Designing a nanobody against a Methanomicrobiaceae glutamine amidotransferase

This site on a Methanomicrobiaceae glutamine amidotransferase posed a mixed chemical problem. Its helices presented aromatic and aliphatic side chains alongside carboxylates, and its loops added further charges and backbone polar groups. A binder covering such a surface has to bury the nonpolar groups without leaving the polar ones cut off from both water and a partner.

Target sequence: MDKNVYLYVCPDLADWEASLAIAMISNLNTDLPKKMSYNIVTFGLTRDPVKTSGGVTILPDCDVDAVDLTEAAMVILPGSSHYEHDDPAQLVPLIRNCINNNIPVAAICGGTLFLARHGFLDTVRHTSCGQEWLKEHAPDYRGEHLYEAVPSVSDGGIITANPLGFVDFAYNIIQALDVFSPEFLEIWHGAVKSGYLDVDQF

Starting nanobody (VHH): QVQLVESGGGLVQAEGSLRLSCLVSGDISEVIGIGWYRQAPGKQREFVARIIFGIIPQYADSVRGRFTISKDNSKKTLYLQMGSLQPEDTAVYYCRLVKKRSYWGQGTQVTVSS

Backbone model:
Amino acid sequence: MDKNVYLYVCPDLADWEASLAIAMISNLNTDLPKKMSYNIVTFGLTRDPVKTSGGVTILPDCDVDAVDLTEAAMVILPGSSHYEHDDPAQLVPLIRNCINNNIPVAAICGGTLFLARHGFLDTVRHTSCGQEWLKEHAPDYRGEHLYEAVPSVSDGGIITANPLGFVDFAYNIIQALDVFSPEFLEIWHGAVKSGYLDVDQF
Amino acid sequence: QVQLVESGGGLVQAEGSLRLSCLVSGDISEVIGIGWYRQAPGKQREFVARIIFGIIPQYADSVRGRFTISKDNSKKTLYLQMGSLQPEDTAVYYCRLVKKRSYWGQGTQVTVSS
Repeated sequence: MDKNVYLYVCPDLADWEASLAIAMISNLNTDLPKKMSYNIVTFGLTRDPVKTSGGVTILPDCDVDAVDLTEAAMVILPGSSHYEHDDPAQLVPLIRNCINNNIPVAAICGGTLFLARHGFLDTVRHTSCGQEWLKEHAPDYRGEHLYEAVPSVSDGGIITANPLGFVDFAYNIIQALDVFSPEFLEIWHGAVKSGYLDVDQF
Repeated sequence: QVQLVESGGGLVQAEGSLRLSCLVSGDISEVIGIGWYRQAPGKQREFVARIIFGIIPQYADSVRGRFTISKDNSKKTLYLQMGSLQPEDTAVYYCRLVKKRSYWGQGTQVTVSS
């Protein structure tokens, strides 16, 4: 009964960017009393193992062609240095189908560059690694008037973040997937951002 | 919608040990924290130990190193293992669960004789 959250994995994947989000939403994490939880499924362009920027080897659960949108709650595009040189245009039909079927897409760092290059940020509010960085690497990008210089933005079913905004990225993903109530989400977010929680104030 | 029942209190000699239990029933979704407080005769209730977000233990300075908090999710039970007990630890011990508001148990008496 648990829907899938699909995590794109690729060479030089930035280990930290999606890790908090998937840990919070995963149905394997039973220590948190969540409203909702999800099955995390990794996919690559192929099934070949990839090595992250942190040196961790990931064997994808499937390839992109096996992603089943009828079972999907979200697709997550974490960052990698390879987006700048090896645009995964193979993902464009998947992302377009997500948007057409109201399946949220979340992208961080280089994942936002992919979205910009393919027109997915032209009509929604968003953020990235920097406005000038995005214009330099995506010359056909037309979303400049919707750019917000904040850690993460959620608009129109698309969640974006810069690489240091991984806590706010997780916040927006948790909110979109209804994992915590609004009140609990705020408490959780404040505690994670500060590293502190005073329980006696409740 | 949440109920807490403490047990395991009693009379013990100084330097002895006790294990308190707190059985939790009702809706435990979105629990911020669960823990132990105590109130000695003529004193205000004070914090002893708690677990926040289901995993992070915190202890009052007066019990650090002597008391251990733990839980068993399958039994819906919170524990307080108390070691090296001193007469100053004599108090009624209360289980507290925090969600949007606090829920308290009725307390269990711990008496440490010298």

Residues are numbered sequentially along each chain rather than by an antibody scheme, and belong to the binder unless marked as the target's. All structures and changes in binding were computed, not measured in the lab.

Trial 1. V98I enlarged a CDR3 valine that rested against target V199 and F202. The mutation was predicted to compromise affinity for the target and was dropped. The variant could not be placed reliably, so its contacts were unknown, but there may have been little room for an extra carbon.

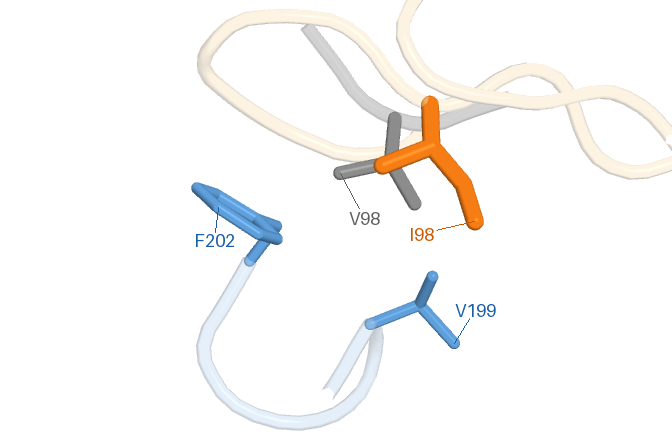
V98I beside target V199 and F202, with the old side chain in gray, the new one in orange and the target's residues in blue. In every panel, a dashed line is a polar contact in that particular model; a bond that most other predictions lack is treated as absent in the text.

Trial 2. I52F put an aromatic ring in place of a CDR2 isoleucine that contacted target V199. Carrying I52F, the modelled complex appeared far less stable than the best design so far, and isoleucine stayed. No trustworthy binding geometry emerged; the rigid ring was probably too bulky here.

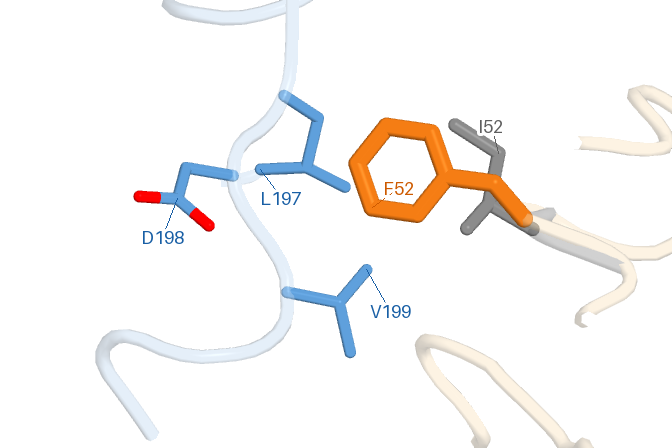
I52F laid onto the earlier design's pose, near target L197, D198 and V199.

Trial 3. S29T added a methyl group to a CDR1 serine that grazed target P33. When S29T was introduced, the predicted complex was tighter, and the mutation was carried forward. Threonine also only grazed target P33, so the contacts did not explain the gain.

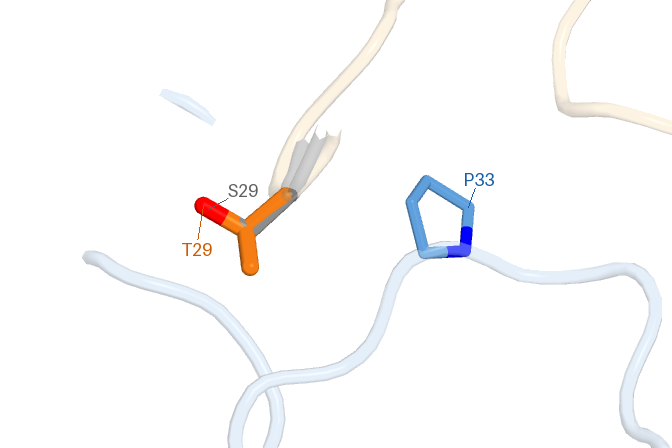
S29T next to target P33.

Trial 4. I55G removed a CDR2 side chain that lay against target D31. By the prediction, I55G strongly disfavored complex formation, and it was discarded. The variant's placement was uncertain. Glycine presumably gave up the packing and made the loop more flexible, raising the cost of ordering it.

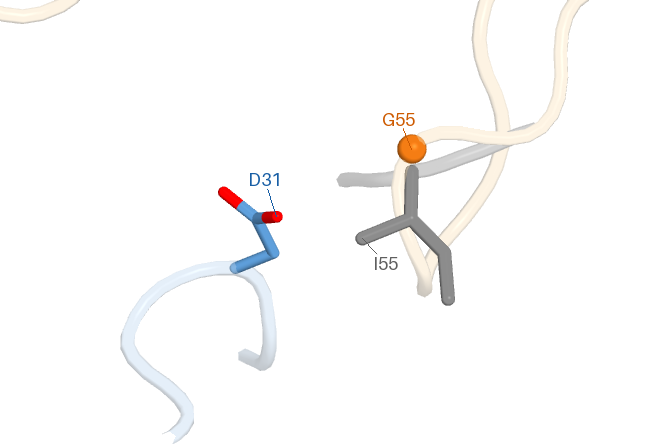
I55G next to target D31.

Trial 5. I52L and I56L in CDR2 came with K99G in CDR3. I52 had contacted target V199, I56 had no lasting partner, and K99 had brushed target F202. Applied to the best design so far, the set was predicted to disfavor binding heavily and was rejected. No new contacts could be assigned. Altered branching at position 52 or a looser CDR3 might have been responsible, but the effects could not be separated.

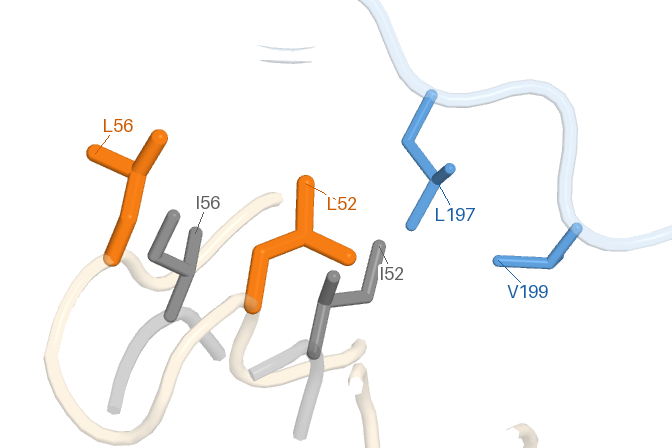
I52L and I56L with target L197 and V199.

Trial 6. R50G deleted a CDR2 side chain that formed a salt bridge with target D200 and leaned on target V199. The mutation severely compromised predicted affinity, so arginine was retained. The variant had no dependable placement. Arginine probably suited this spot because its aliphatic stem could cover the valine while its charged tip met the carboxylate, and glycine could do neither.

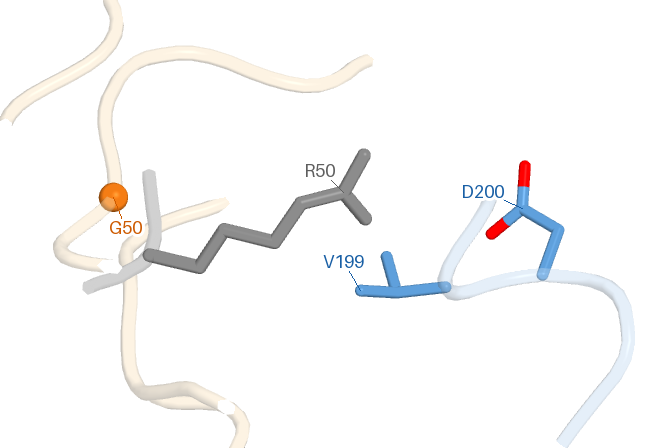
R50G with target V199 and D200.

Trial 7. E30Q in CDR1 was combined with K99V and S102K in CDR3. E30 had hydrogen-bonded to the side chain and backbone of target S181, packed against target S181 and F184, and joined target P33 through a backbone-to-backbone hydrogen bond. K99 had skimmed target F202, and S102 had hydrogen-bonded to that residue's backbone. With these mutations, the computed complex appeared far less stable, and none was kept. Its geometry was unresolved. Disturbed hydrogen bonding at position 30 or 102 was plausible, though no single mutation could be blamed.

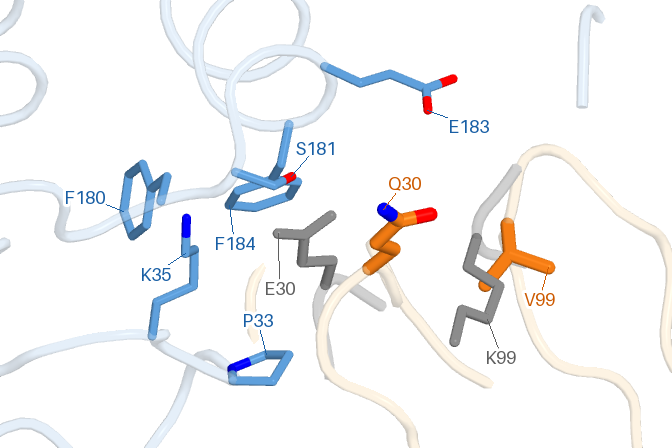
E30Q and K99V with target P33, S181, E183 and F184.

Trial 8. E30M changed only the CDR1 glutamate that engaged target P33, S181 and F184. When it was introduced, the modelled complex was much weaker, and glutamate stayed. The new contacts could not be established. Methionine has a similar reach but no carboxylate, which suggested that packing alone could not replace the hydrogen bonds to target S181.

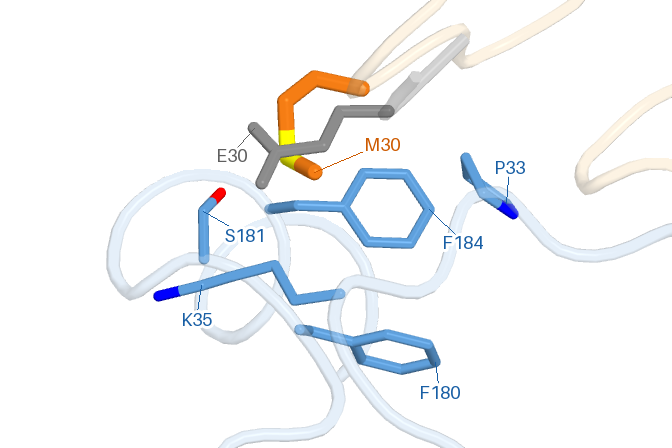
E30M among target P33, K35, F180, S181 and F184.

Trial 9. F53N replaced a CDR2 ring nestled among target F184, W188, A191 and L197. F53N was expected to disfavor complex formation sharply and was set aside. No convincing arrangement was found. A small polar amide would likely fill this hydrophobic patch poorly and pay a penalty for shedding its water.

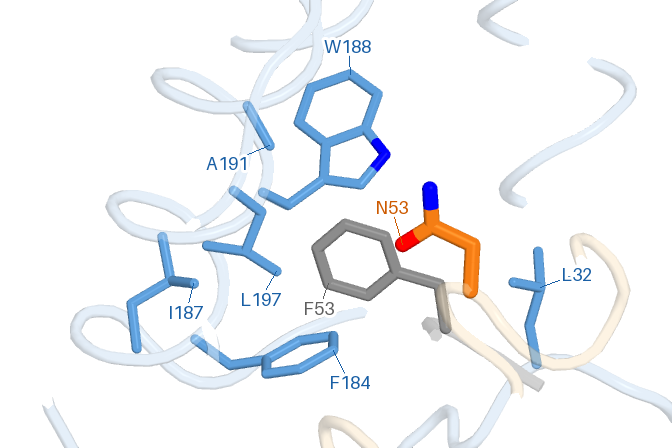
F53N laid onto the earlier design's pose, with target F184, W188, A191 and L197.

Trial 10. E30I and I32M in CDR1 were paired with R96T in CDR3. E30 had engaged target P33, S181 and F184, while I32 had sat against target F184, I187 and F202. R96 had made a salt bridge with target D200 and a hydrogen bond to the backbone of target F202. Together, the mutations greatly disfavored predicted binding and were dropped. The variant could not be positioned with confidence. Losing polar contacts in both loops could account for this, but each mutation's share remained unknown.

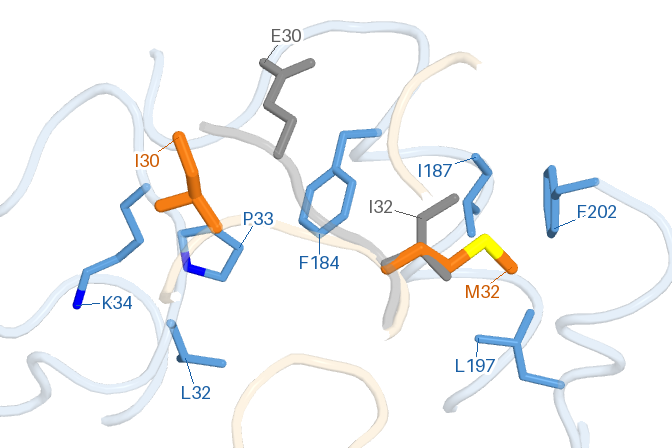
E30I and I32M laid onto the earlier design's pose, near target P33, F184, I187 and F202.

Trial 11. V31I lengthened a CDR1 valine in glancing contact with target P33 and F184. The mutation boosted predicted affinity and joined S29T in the best design so far. Isoleucine lightly touched target L32 and F184. It may have fitted this nonpolar edge better, although such faint contacts offered little explanation.

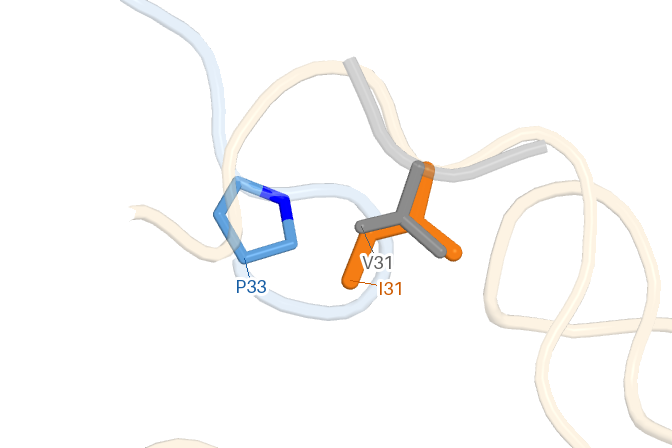
V31I next to target P33.

Trial 12. G33A in CDR1, Q58E in CDR2 and K100L in CDR3 changed residues with no persistent target contact at this stage, although K100 had formed a salt bridge with target E183 in the starting design. Carrying all three, the modelled complex appeared more stable, and they were kept. A33 now packed against target V199 and L100 against target E183, while E58 found no regular partner. Elsewhere, F53 lost contact with target I187, and V98 with target V199. The new packing may have outweighed those losses, but the credit belonged to the set.

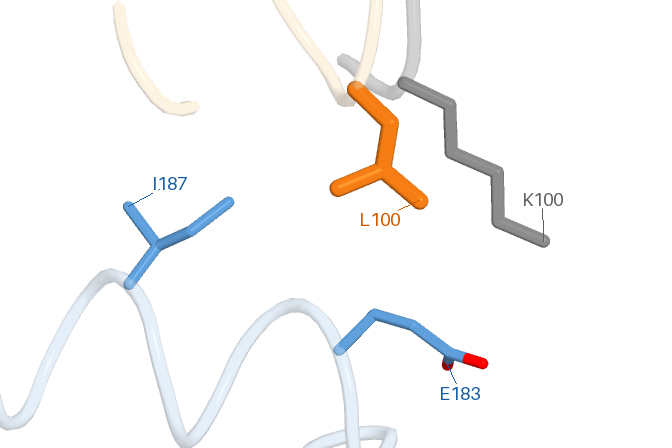
K100L with target E183 and I187.

Trial 13. E30V placed a short, branched side chain where the CDR1 glutamate still engaged target P33, S181 and F184. When E30V was introduced, the predicted complex was far weaker, and the mutation was rejected. No reliable contacts could be read. Like methionine, valine cannot reproduce a carboxylate's hydrogen bonds, which again pointed to the interaction with target S181.

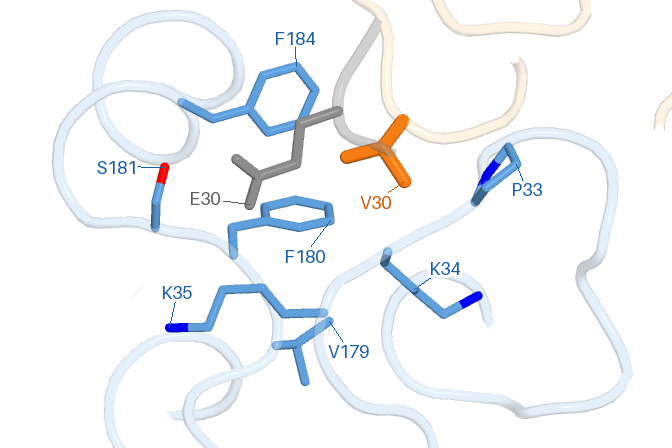
E30V laid onto the earlier design's pose, near target P33, S181 and F184.

Trial 14. G54S gave a side chain to a CDR2 glycine that just reached target D31 and L32. In the prediction, G54S disfavored complex formation, so glycine remained. Serine brushed target D31 and P33, but E30 lost its backbone hydrogen bond with target P33, and I55 no longer packed against target D31. The added side chain may have shifted the loops enough to displace both contacts.

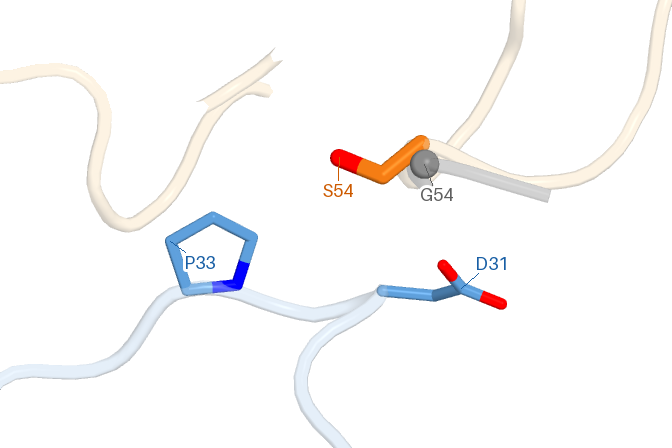
G54S with target D31 and P33.

Trial 15. T29S in CDR1 and L100K in CDR3 restored starting residues, alongside I56L in CDR2. T29 by now lay against target P33 and K34, L100 rested on target E183, and I56 had no consistent contact. Applied to the best design so far, the set was predicted to be roughly binding-neutral and was not adopted. S29 kept threonine's contacts, L56 remained uninvolved, K100 only grazed target E183, and F53 regained target I187. These positions seemed tolerant, though opposing effects could have cancelled.

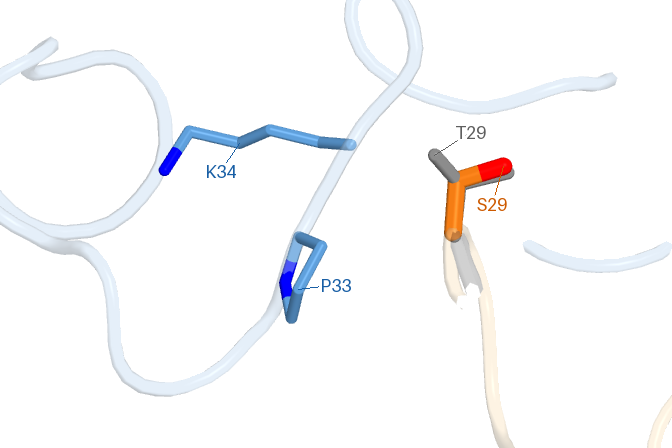
T29S with target P33 and K34.

The best design overall came from trial 12 and carried S29T, V31I, G33A, Q58E and K100L. It was predicted to bind far better than the starting nanobody, with moderate confidence in the modelled interface.

Final design: QVQLVESGGGLVQAEGSLRLSCLVSGDITEIIAIGWYRQAPGKQREFVARIIFGIIPEYADSVRGRFTISKDNSKKTLYLQMGSLQPEDTAVYYCRLVKLRSYWGQGTQVTVSS

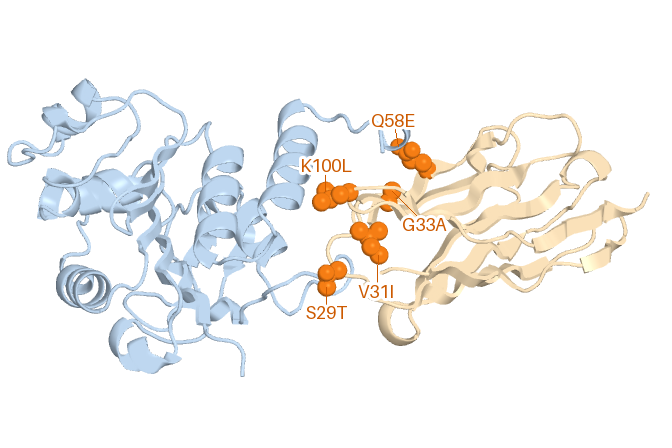
The whole final complex, with the target in pale blue, the binder in pale orange and the side chains that differ from the start as orange spheres.

Against this target, the predictions favored a hydrophobic center supported by specific polar partners. The clearest preferences were glutamate at position 30 for target S181, an aromatic ring at 53 for the patch around target F184 and W188, and arginine at 50 for target D200. In CDR2 they also favored glycine at 54 and isoleucine at 55 beside target D31. I32 supplied further nonpolar packing, and Y37, K71, N73, R96 and S102 made polar contacts, although none was tested alone.

The predicted gains came from small enlargements at positions 29 and 31 and from a combination that included alanine at 33 and leucine at 100. Near target V199, the predictions favored keeping isoleucine at 52 and valine at 98. They argued against adding bulk at those positions, making position 30 nonpolar, making position 53 small and polar, or trimming position 50 or 55 to glycine.